# Antibody mutations at a glyoxalase interface

The target was a glyoxalase from Amycolatopsis.

Target sequence: MFLNSLDHYNIETDNLGSTVSFYRDVLGMTLGDRPALEVKGAWLCIAGHAVVHVNEVGENRVARTGPIDHVAFEAQDFEGLCRRLDELRIPYDTVDSRPRLPLRQVYVFDPNLIRLELNFRGD

Starting antibody Fv, numbered sequentially along each chain: VH: EVQLQESGPGLVKPGGSLSLSCAASGFTFSSQPMSWVRQTPERGLEWVAYISLTGAPYYAPSTVKGRFTVSRDNAKNTLYLQMNSLTSEDTAVYYCAAKLSTLPGILVYWGQGTLVTVSS VL: DIQMTQSPASLSASVGDRVTITCRASENIRYYVAWYQQKPGKSPKLLVYNANKLAEGVPSRFSGSGSGTDFSLTISSLQPEDFATYYCQHHMSGPRTFGSGTKLEIK

Here is the predicted structure of the unmutated complex.
């Protein structure tokens, strides 16, 4: 096998502050130690690994619909996340595949209209 | 099988109050958000209220004057809509609805609808 | 909230006609638009989701298109059972507002 894992995805946004606030303050990621690069940006980390890279650009890219519908994360504490989203008035959807699959999901959009799927297994 | 059934029709005078209920079965009610949608010939389908699985309510701006309250009782598998200070503009068929599909955001299951009439 | 502006409000057409109904969102919703058909005395029925995907059992004469803010539903050759009211709705997330509806009547 040549691949080990999914390393990160990259966001190019005219909306850096809101993007960082969403991943850090809503989803609980931490800011990473991003090297000095030619464009402003941020790295958002889970357990010390920068899984979301953000670059600031001068133009709005939100209107683009690519073949990637969403990006998914493993997550824990389904009810706790839903309560946090409710408290912050951030819209989301849920899917409950139980008892057929031991899986519940939350769908939420980041400030760039990237659809995120949060997967809760055995929780 | 998924079933949603609204309480029976209601007739109320302007300024009055009415409470609607929706009995749900065939799915795990406590893990699903629920919606109220109403319909008139003039305005068509209008989203009225949405309640998250944790009980957080959301209201359409046209009804958000402190008159309507959505709530849920997960032990009874029942969705409620309390409507106060009713006017003739609130006359409509009221539906309870849920998505319950693997397709997020789509309202797939609808009740039969219940007529609310606000008339002198 | 995202507002959906639907036109026309009503439309008269004959069996066999091609009709198009449009819907505009107040902000970018990518392709998260659904179309519903409703006959008198019945609950709405899903026709199209994700702008151009037909729900199961929906005849191929129905098609949806659009992205961003501008969307349409087309019926390529009207049949007698297609005379109904049609609604668009965004299904991004949260409160899912509807268009005002298009009543399609027989000419």
């Amino acid at each position: 096998m040549f691949l080990n894992s999914l390393d990160h995805y990259n966001i190019e946004t005219d909306n850096l502050g809101s993007t960082v606030s969403f991943y850090r303050d809503v989803l609980g990621m931490t800011l990473g130690d991003r090297p000095a690069l030619e464009v402003k940006g941020a790295w958002l980390c889970i357990a010390g690994h920068a899984v979301v890279h953000v670059n600031e650009v001068g133009e709005n890219r939100v209107a683009r619909t690519g073949p990637i519908d969403h990006v998914a994360f493993e997550a824990q504490d389904f009810e706790g996340l839903c309560r946090r989203l409710d408290e912050l008035r951030i819209p989301y959807d849920t899917v409950d595949s139980r008892p057929r699959l031991p899986l519940r999901q939350v769908y939420v959009f980041d400030p760039n209209l990237i659809r995120l799927e949060l997967n809760f297994r055995g929780d | 099988e998924v079933q949603l059934q609204e309480s029976g029709p209601g007739l109320v005078k302007p300024g009055g109050s009415l409470s609607l209920s929706c009995a749900a079965s065939g799915f795990t009610f406590s893990s699903q958000p629920m919606s109220w949608v109403r319909q008139t010939p003039e305005r068509g389908l209008e989203w009225v209220a949405y309640i998250s699985l944790t009980g957080a309510p959301y209201y359409a701006p046209s009804t958000v004057k402190g008159r309507f309250t959505v709530s849920r009782d997960n032990a009874k598998n029942t969705l409620y809509l309390q409507m106060n200070s009713l006017t003739s503009e609130d006359t409509a068929v009221y539906y309870c609805a849920a998505k319950l599909s693997t397709l997020p955001g789509i309202l797939v299951y609808w009740g039969q609808g219940t007529l609310v009439t606000v008339s002198s | 909230d995202i507002q959906m502006t639907q036109s026309p409000a009503s439309l008269s057409a004959s069996v066999g006609d091609r009709v198009t109904i449009t819907c505009r969102a107040s902000e970018n919703i990518r392709y998260y638009v659904a179309w519903y058909q409703q006959k008198p005395g019945k609950s709405p029925k899903l026709l199209v989701y994700n702008a151009n995907k037909l729900a199961e059992g929906v005849p191929s004469r129905f098609s949806g298109s659009g992205s961003g803010t501008d969307f349409s539903l087309t019926i390529s050759s009207l049949q007698p059972e297609d005379f109904a009211t049609y609604y668009c709705q965004h299904h991004m997330s949260g409160p899912r507002t509807f268009g005002s509806g298009t009543k399609l009547e027989i000419k």

All structures and effects described here were computed, and none was measured in an experiment.

Variant 1. The mutation was light-chain Gly94Thr, in CDR-L3, where the glycine only grazed target Pro91 and Tyr92. The modelled interface deteriorated sharply, and the starting design remained the parent sequence. No reliable binding arrangement emerged, so there were no new contacts to interpret. Threonine branches close to the backbone and may have fitted poorly at this point in the loop.

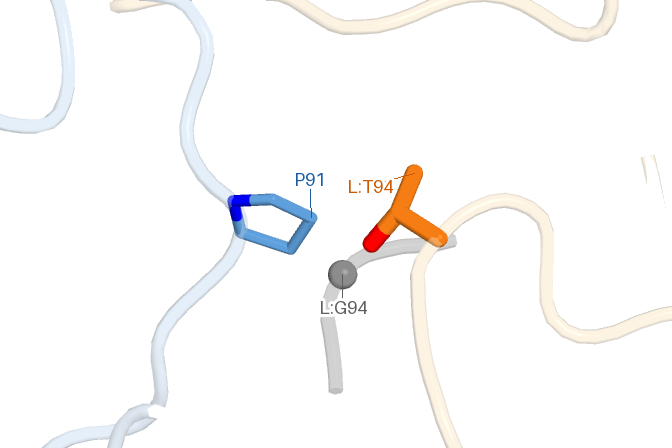
Light-chain Gly94Thr beside target Pro91, with the old side chain in gray, the new one in orange and the target in blue. Throughout, dashed lines are the polar contacts of just the one model drawn; the discussion ignores those that don't recur across predictions.

Variant 2. Light-chain Tyr31Phe removed the hydroxyl from a CDR-L1 residue that hydrogen-bonded to target Asp69. This was predicted to impair binding and was not kept. Phe31 made no persistent contact. Light-chain Tyr32 also lost its hydrogen bond to Asp69, light-chain Asn28 lost its bond to the target Val62 backbone, and heavy-chain Pro104 left target Tyr107. In this version of the loop, the hydroxyl probably helped position neighboring residues as well as its own ring.

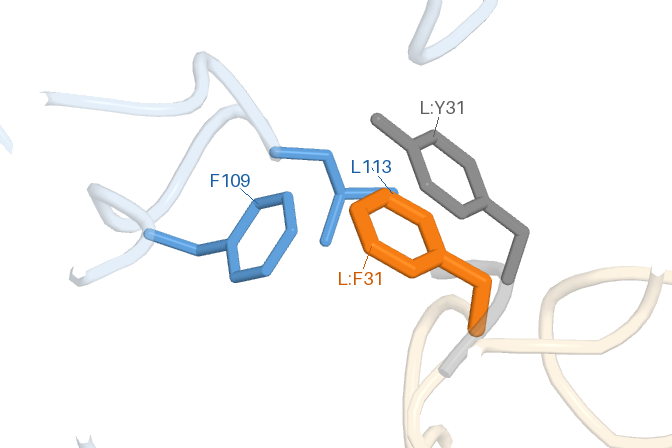
Light-chain Tyr31Phe with target Phe109 and Leu113, the old binder overlaid on the new pose.

Variant 3. Heavy-chain Pro33Thr + Leu53Arg were combined with light-chain Tyr31Arg + Ser93Ala. Pro33 had brushed target Thr94, Leu53 had rested against target Phe78 and Thr94, Tyr31 had bonded to target Asp69, and Ser93 had lain against target Pro91. The modelled interface deteriorated greatly, and the parent sequence stood. The complex could not be placed with confidence. A charged arginine against the nonpolar Phe78 ring was one plausible cost, but the four mutations could not be separated.

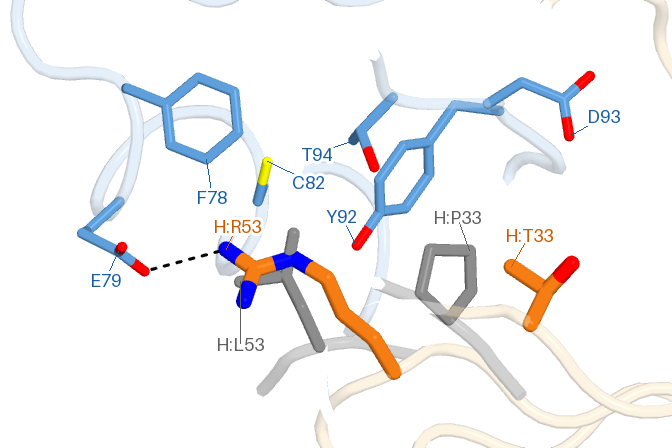
Heavy-chain Leu53Arg + Pro33Thr near target Phe78, Cys82, Tyr92 and Thr94.

Variant 4. This variant carried heavy-chain Thr28His + Tyr58Asp and light-chain Tyr31Pro + Met92Glu. Thr28 had been at the margin of target Asp96, while Tyr58 had hydrogen-bonded to target Asp86 and leaned on Arg89. Tyr31 had bonded to target Asp69, and Met92 had covered target Phe109 and Leu113. The set was predicted to impair binding severely and was dropped. No dependable model of the complex resulted. Asp58 may have been repelled by target Asp86, and Glu92 would have brought charge to a hydrophobic patch.

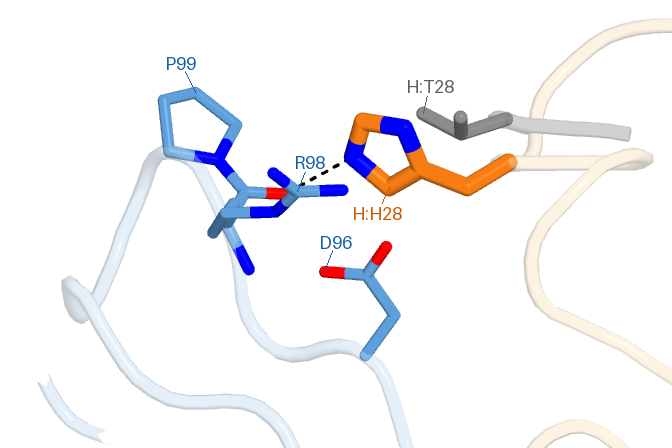
Heavy-chain Thr28His near target Asp96, Arg98 and Pro99.

Variant 5. Heavy-chain Pro33Phe + Ala56Val were paired with light-chain Ala55His. Pro33 in CDR-H1 had scarcely reached target Thr94, Ala56 in CDR-H2 had sat against target Asp86, and Ala55 in CDR-L2 had no lasting contact. The modelled interface was essentially unchanged in quality, so the parent sequence was retained. Phe33 lay against target Tyr92 and Asp93, Val56 stayed on Asp86, and His55 remained free of the target. The new packing may have been offset by lost hydrogen bonds, from heavy-chain Tyr58 to target Asp86 and from light-chain Asn28 to target Val62.

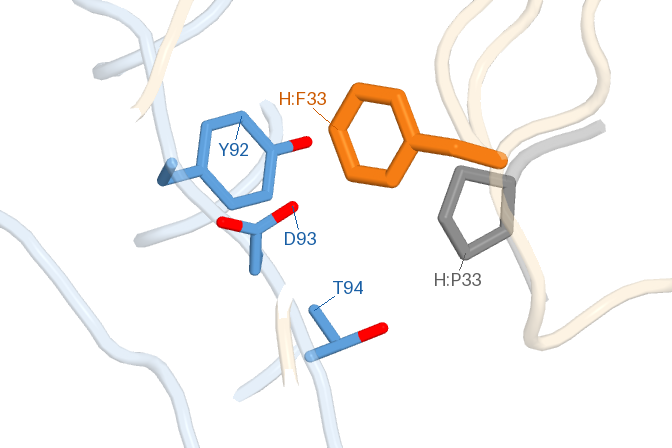
Heavy-chain Pro33Phe beside target Tyr92, Asp93 and Thr94.

Variant 6. Here the mutations were heavy-chain Pro33Phe + Pro57Gly and light-chain Tyr32Met. Pro33 had grazed target Thr94, and the Pro57 backbone had hydrogen-bonded to target Arg89. Tyr32 had bonded to target Asp69 while resting on Phe109 and Arg115. The modelled interface improved, and this variant became the parent sequence. Phe33 packed against target Tyr92 and Thr94, Met32 preserved the contacts with Phe109 and Arg115, and light-chain Tyr31 settled against Asp69. Gly57 and Met32 both gave up their predecessors' hydrogen bonds, and light-chain Asn28 and Arg30 lost contacts too. Better nonpolar fit may have outweighed these losses, although no single mutation could be credited.

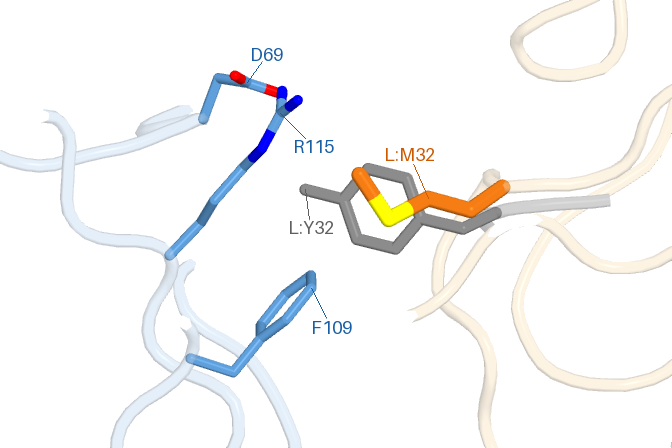
Light-chain Tyr32Met with target Asp69, Phe109 and Arg115.

Variant 7. Heavy-chain Tyr58Gly removed the CDR-H2 side chain that hydrogen-bonded to target Asp86 and lay along Arg89. A large impairment of binding was predicted, and variant 6 remained the parent sequence. Gly58 held no contact with the target, and light-chain Tyr31 lost its packing against target Asp69. Because this mutation stood alone, it showed that the position mattered, probably because tyrosine supplied both a broad packing surface and a hydrogen-bond donor.

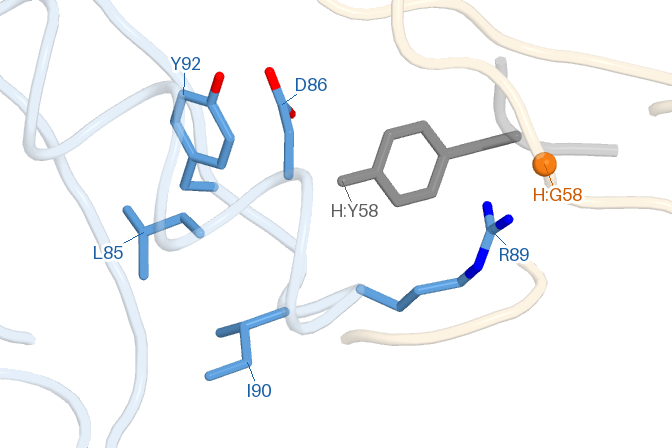
Heavy-chain Tyr58Gly near target Asp86, Arg89, Ile90 and Tyr92.

Variant 8. The light chain received Ile29Val + Tyr31Pro + Ser93Leu + Gly94Pro. Ile29 had no stable contact, whereas Tyr31 had hydrogen-bonded to target Asp69 and Arg115. In this parent sequence, Ser93 touched target Phe109 and Gly94 brushed Pro91. The combination was predicted to improve binding, and all four mutations were carried forward. Leu93 spanned target Pro91 and Phe109, and Pro94 rested on Pro91. Heavy-chain Tyr58 gained packing against target Ile90 and Pro91, along with a hydrogen bond to the Ile90 backbone. Neither Val29 nor Pro31 engaged the target, so Tyr31 was dispensable in this setting. The likely benefit was a better hydrophobic fit of CDR-L3, where proline may have supported a loop shape that threonine did not.

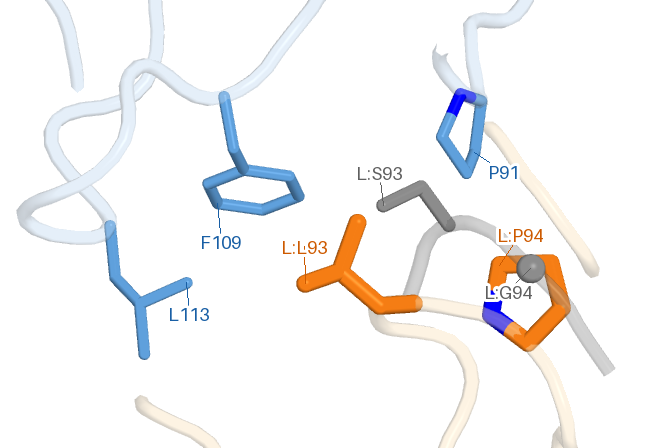
Light-chain Ser93Leu + Gly94Pro with target Pro91, Phe109 and Leu113.

Variant 9. Heavy-chain Leu100Asp changed a CDR-H3 residue with no persistent target contact. The modelled interface improved, making this the new parent sequence. Asp100 did not engage the target either, but neighboring Ser101 gained a backbone-to-backbone hydrogen bond with target Asp96. Heavy-chain Thr102 lost its packing on target Val95, and light-chain Arg30 lost a hydrogen bond to target Thr65. The effect was presumably indirect, perhaps a shift of the loop toward the edge of the target strand.

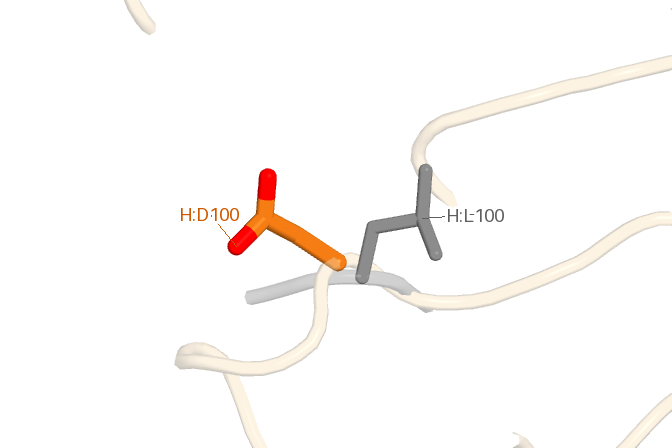
Heavy-chain Leu100Asp, with no target residue near enough to be drawn.

Variant 10. Heavy-chain Pro104Phe + Gly105Tyr were joined by light-chain Leu93Met + Arg96Asn. Pro104 had packed against target Asp93 and Val95, with Gly105 just reaching Asp93. Leu93 had spanned target Pro91 and Phe109, and Arg96 had formed a salt bridge with target Asp93. The modelled interface deteriorated, and the mutations were discarded. Phe104 lay on target Arg115, Tyr105 hydrogen-bonded to target Tyr92 and Asp93, and Met93 kept only Phe109. Asn96 made no contact, although heavy-chain Lys99 took up a salt bridge with Asp93. These additions apparently did not repay the lost contacts, which included the bond from heavy-chain Tyr58 to the target Ile90 backbone.

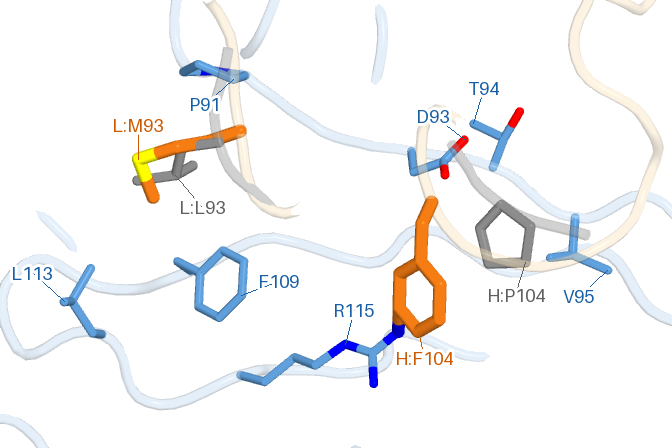
Heavy-chain Pro104Phe and light-chain Leu93Met near target Pro91, Asp93, Val95, Phe109 and Arg115.

Variant 11. Heavy-chain Tyr50Ile accompanied light-chain Asn28Tyr + Arg30Lys + Arg96Ile. Tyr50 had skimmed target Pro91 and Tyr92, Asn28 had bonded to the target Ala63 backbone, and Arg96 had paired with target Asp93. Arg30 had formed a salt bridge with target Asp69, bonded to the Asp69 and Leu113 backbones, and rested on Phe109. Binding was predicted to be greatly impaired, and the parent sequence was unchanged. Neither isoleucine engaged the target, and Tyr28 lay against target Arg64. Lys30 bonded to target Thr65 and the Asp69 backbone and packed on Phe109 and Arg115, but lacked the salt bridge. Losing both arginine salt bridges probably contributed, as did the withdrawal of heavy-chain Tyr58 from target Ile90 backbone bonding and Pro91 packing.

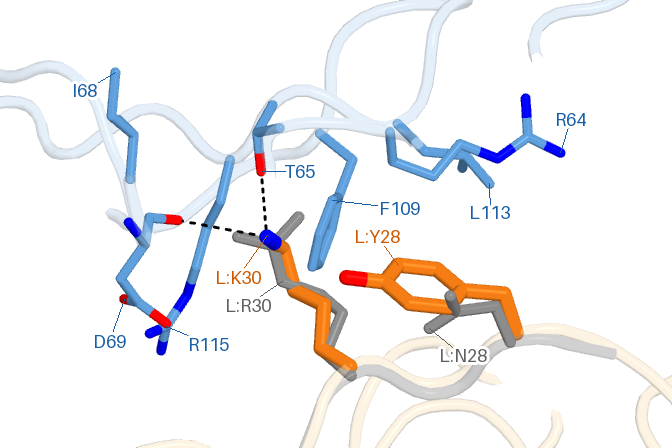
Light-chain Arg30Lys + Asn28Tyr near target Arg64, Thr65, Asp69, Phe109 and Arg115.

Variant 12. The mutations were heavy-chain Gly57Tyr + Lys99Thr + Pro104Asp and light-chain Leu93Phe. Gly57 had grazed target Arg89, and Lys99 had hydrogen-bonded to the target Thr94 backbone. Pro104 had covered target Asp93 and Val95, and Leu93 had covered target Pro91 and Phe109. The modelled interface deteriorated drastically, and the variant was set aside. No trustworthy binding geometry was obtained. Removing a lysine and adding an aspartate near target Asp93 may have caused repulsion, though the bulkier aromatic residues could also have interfered.

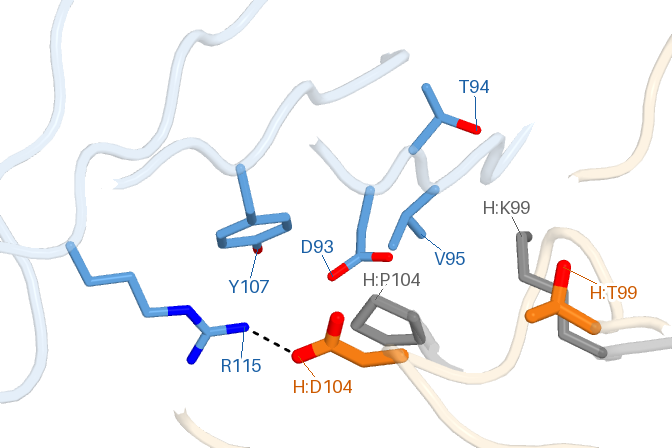
Heavy-chain Pro104Asp + Lys99Thr near target Asp93, Thr94 and Val95.

Variant 13. Heavy-chain Gly57Ser + Asp100Phe + Pro104Gly were combined with light-chain Pro31Tyr. Gly57 had been marginally in contact with target Arg89, Pro104 had rested on target Asp93 and Val95, and neither Asp100 nor Pro31 had held the target. This set was predicted to impair binding heavily and was not adopted. Ser57 made a backbone hydrogen bond to Arg89, Tyr31 regained its bonds to target Asp69 and Arg115, and heavy-chain Lys99 paired with Asp93. However, Phe100 and Gly104 made no stable contact, and heavy-chain Phe33 and Thr54 lost packing. Replacing a rigid proline with glycine may have loosened CDR-H3, and added polar contacts did not rescue the variant.

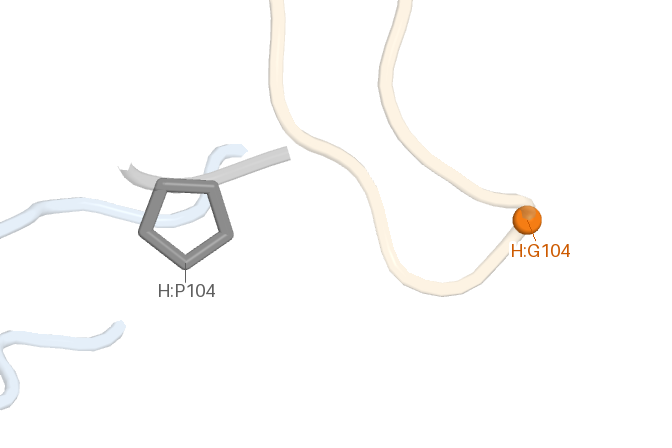
Heavy-chain Pro104Gly, the old binder overlaid on the new pose, with no target residue close enough to show.

Variant 14. Heavy-chain Leu53Met + Tyr58Ala were paired with light-chain Arg30Lys. Leu53 had packed against target Phe78, and Tyr58 had engaged target Asp86 and the loop from Arg89 to Pro91. Arg30 had held target Asp69, Phe109 and Leu113. The modelled interface deteriorated, leaving the parent sequence in place. Met53 kept the Phe78 contact, but Ala58 no longer engaged the target. Lys30 touched Phe109 and bonded to target Thr65 while losing Asp69 and Leu113. Heavy-chain Tyr50 gained a bond to the target Tyr92 backbone, but heavy-chain Phe33 and Thr54 lost packing. In view of variant 7, removal of the tyrosine was a likely contributor.

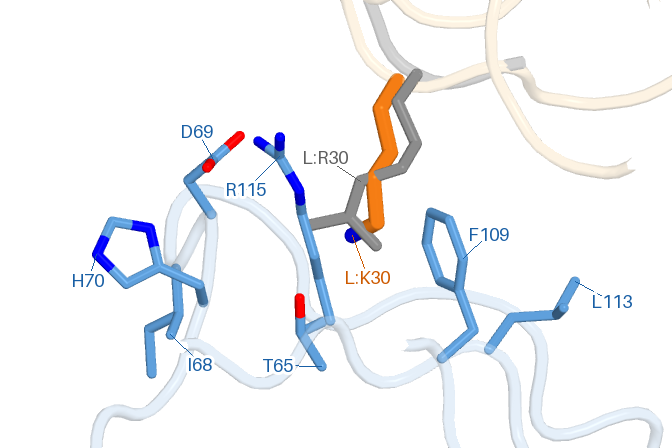
Light-chain Arg30Lys near target Thr65, Asp69, Phe109 and Leu113.

Variant 9 was the best design overall, with a confidently modelled interface and far better predicted binding than the start. It carried heavy-chain Pro33Phe + Pro57Gly + Leu100Asp and light-chain Ile29Val + Tyr31Pro + Tyr32Met + Ser93Leu + Gly94Pro.

Final sequence: VH: EVQLQESGPGLVKPGGSLSLSCAASGFTFSSQFMSWVRQTPERGLEWVAYISLTGAGYYAPSTVKGRFTVSRDNAKNTLYLQMNSLTSEDTAVYYCAAKDSTLPGILVYWGQGTLVTVSS VL: DIQMTQSPASLSASVGDRVTITCRASENVRPMVAWYQQKPGKSPKLLVYNANKLAEGVPSRFSGSGSGTDFSLTISSLQPEDFATYYCQHHMLPPRTFGSGTKLEIK

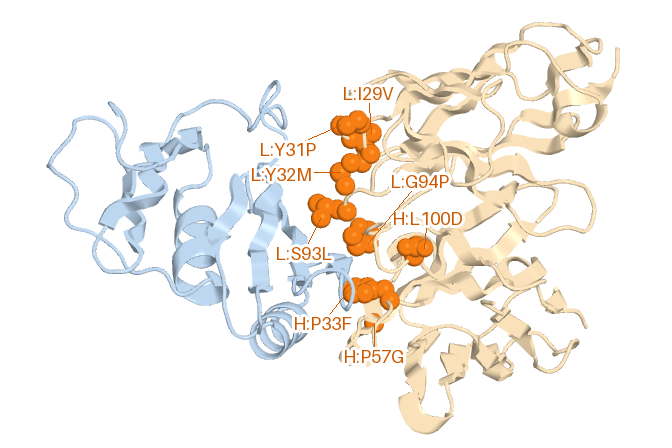
The final complex, with the target in pale blue, the antibody in pale orange and side chains that differ from the start as orange spheres.

For this target, the predictions favored nonpolar packing supported by well-placed polar groups. The clearest case was tyrosine at heavy-chain 58, reaching target Asp86 and the Arg89 to Pro91 loop. Beside it, heavy-chain Ser52 and Thr54 hydrogen-bonded to Asp86, and Leu53 covered target Phe78. The target strand from Asp93 to Asp96 was met by heavy-chain Phe33, Lys99, Pro104 and the Ser101 backbone, with aspartate preferred to leucine at heavy-chain 100. Target Pro91 and Phe109 suited the nonpolar light-chain residues Met32, Met92, Leu93 and Pro94, while light-chain Arg30 and Arg96 paired with target Asp69 and Asp93, respectively.

The predictions disfavored shrinking heavy-chain Tyr58 and, in the starting design, threonine at light-chain 94 or phenylalanine at light-chain 31. Less certainly, because these mutations came only in groups, they argued against replacing heavy-chain Pro104 or either light-chain arginine, putting charge on the hydrophobic patches, or placing acidic side chains directly opposite target Asp86 and Asp93.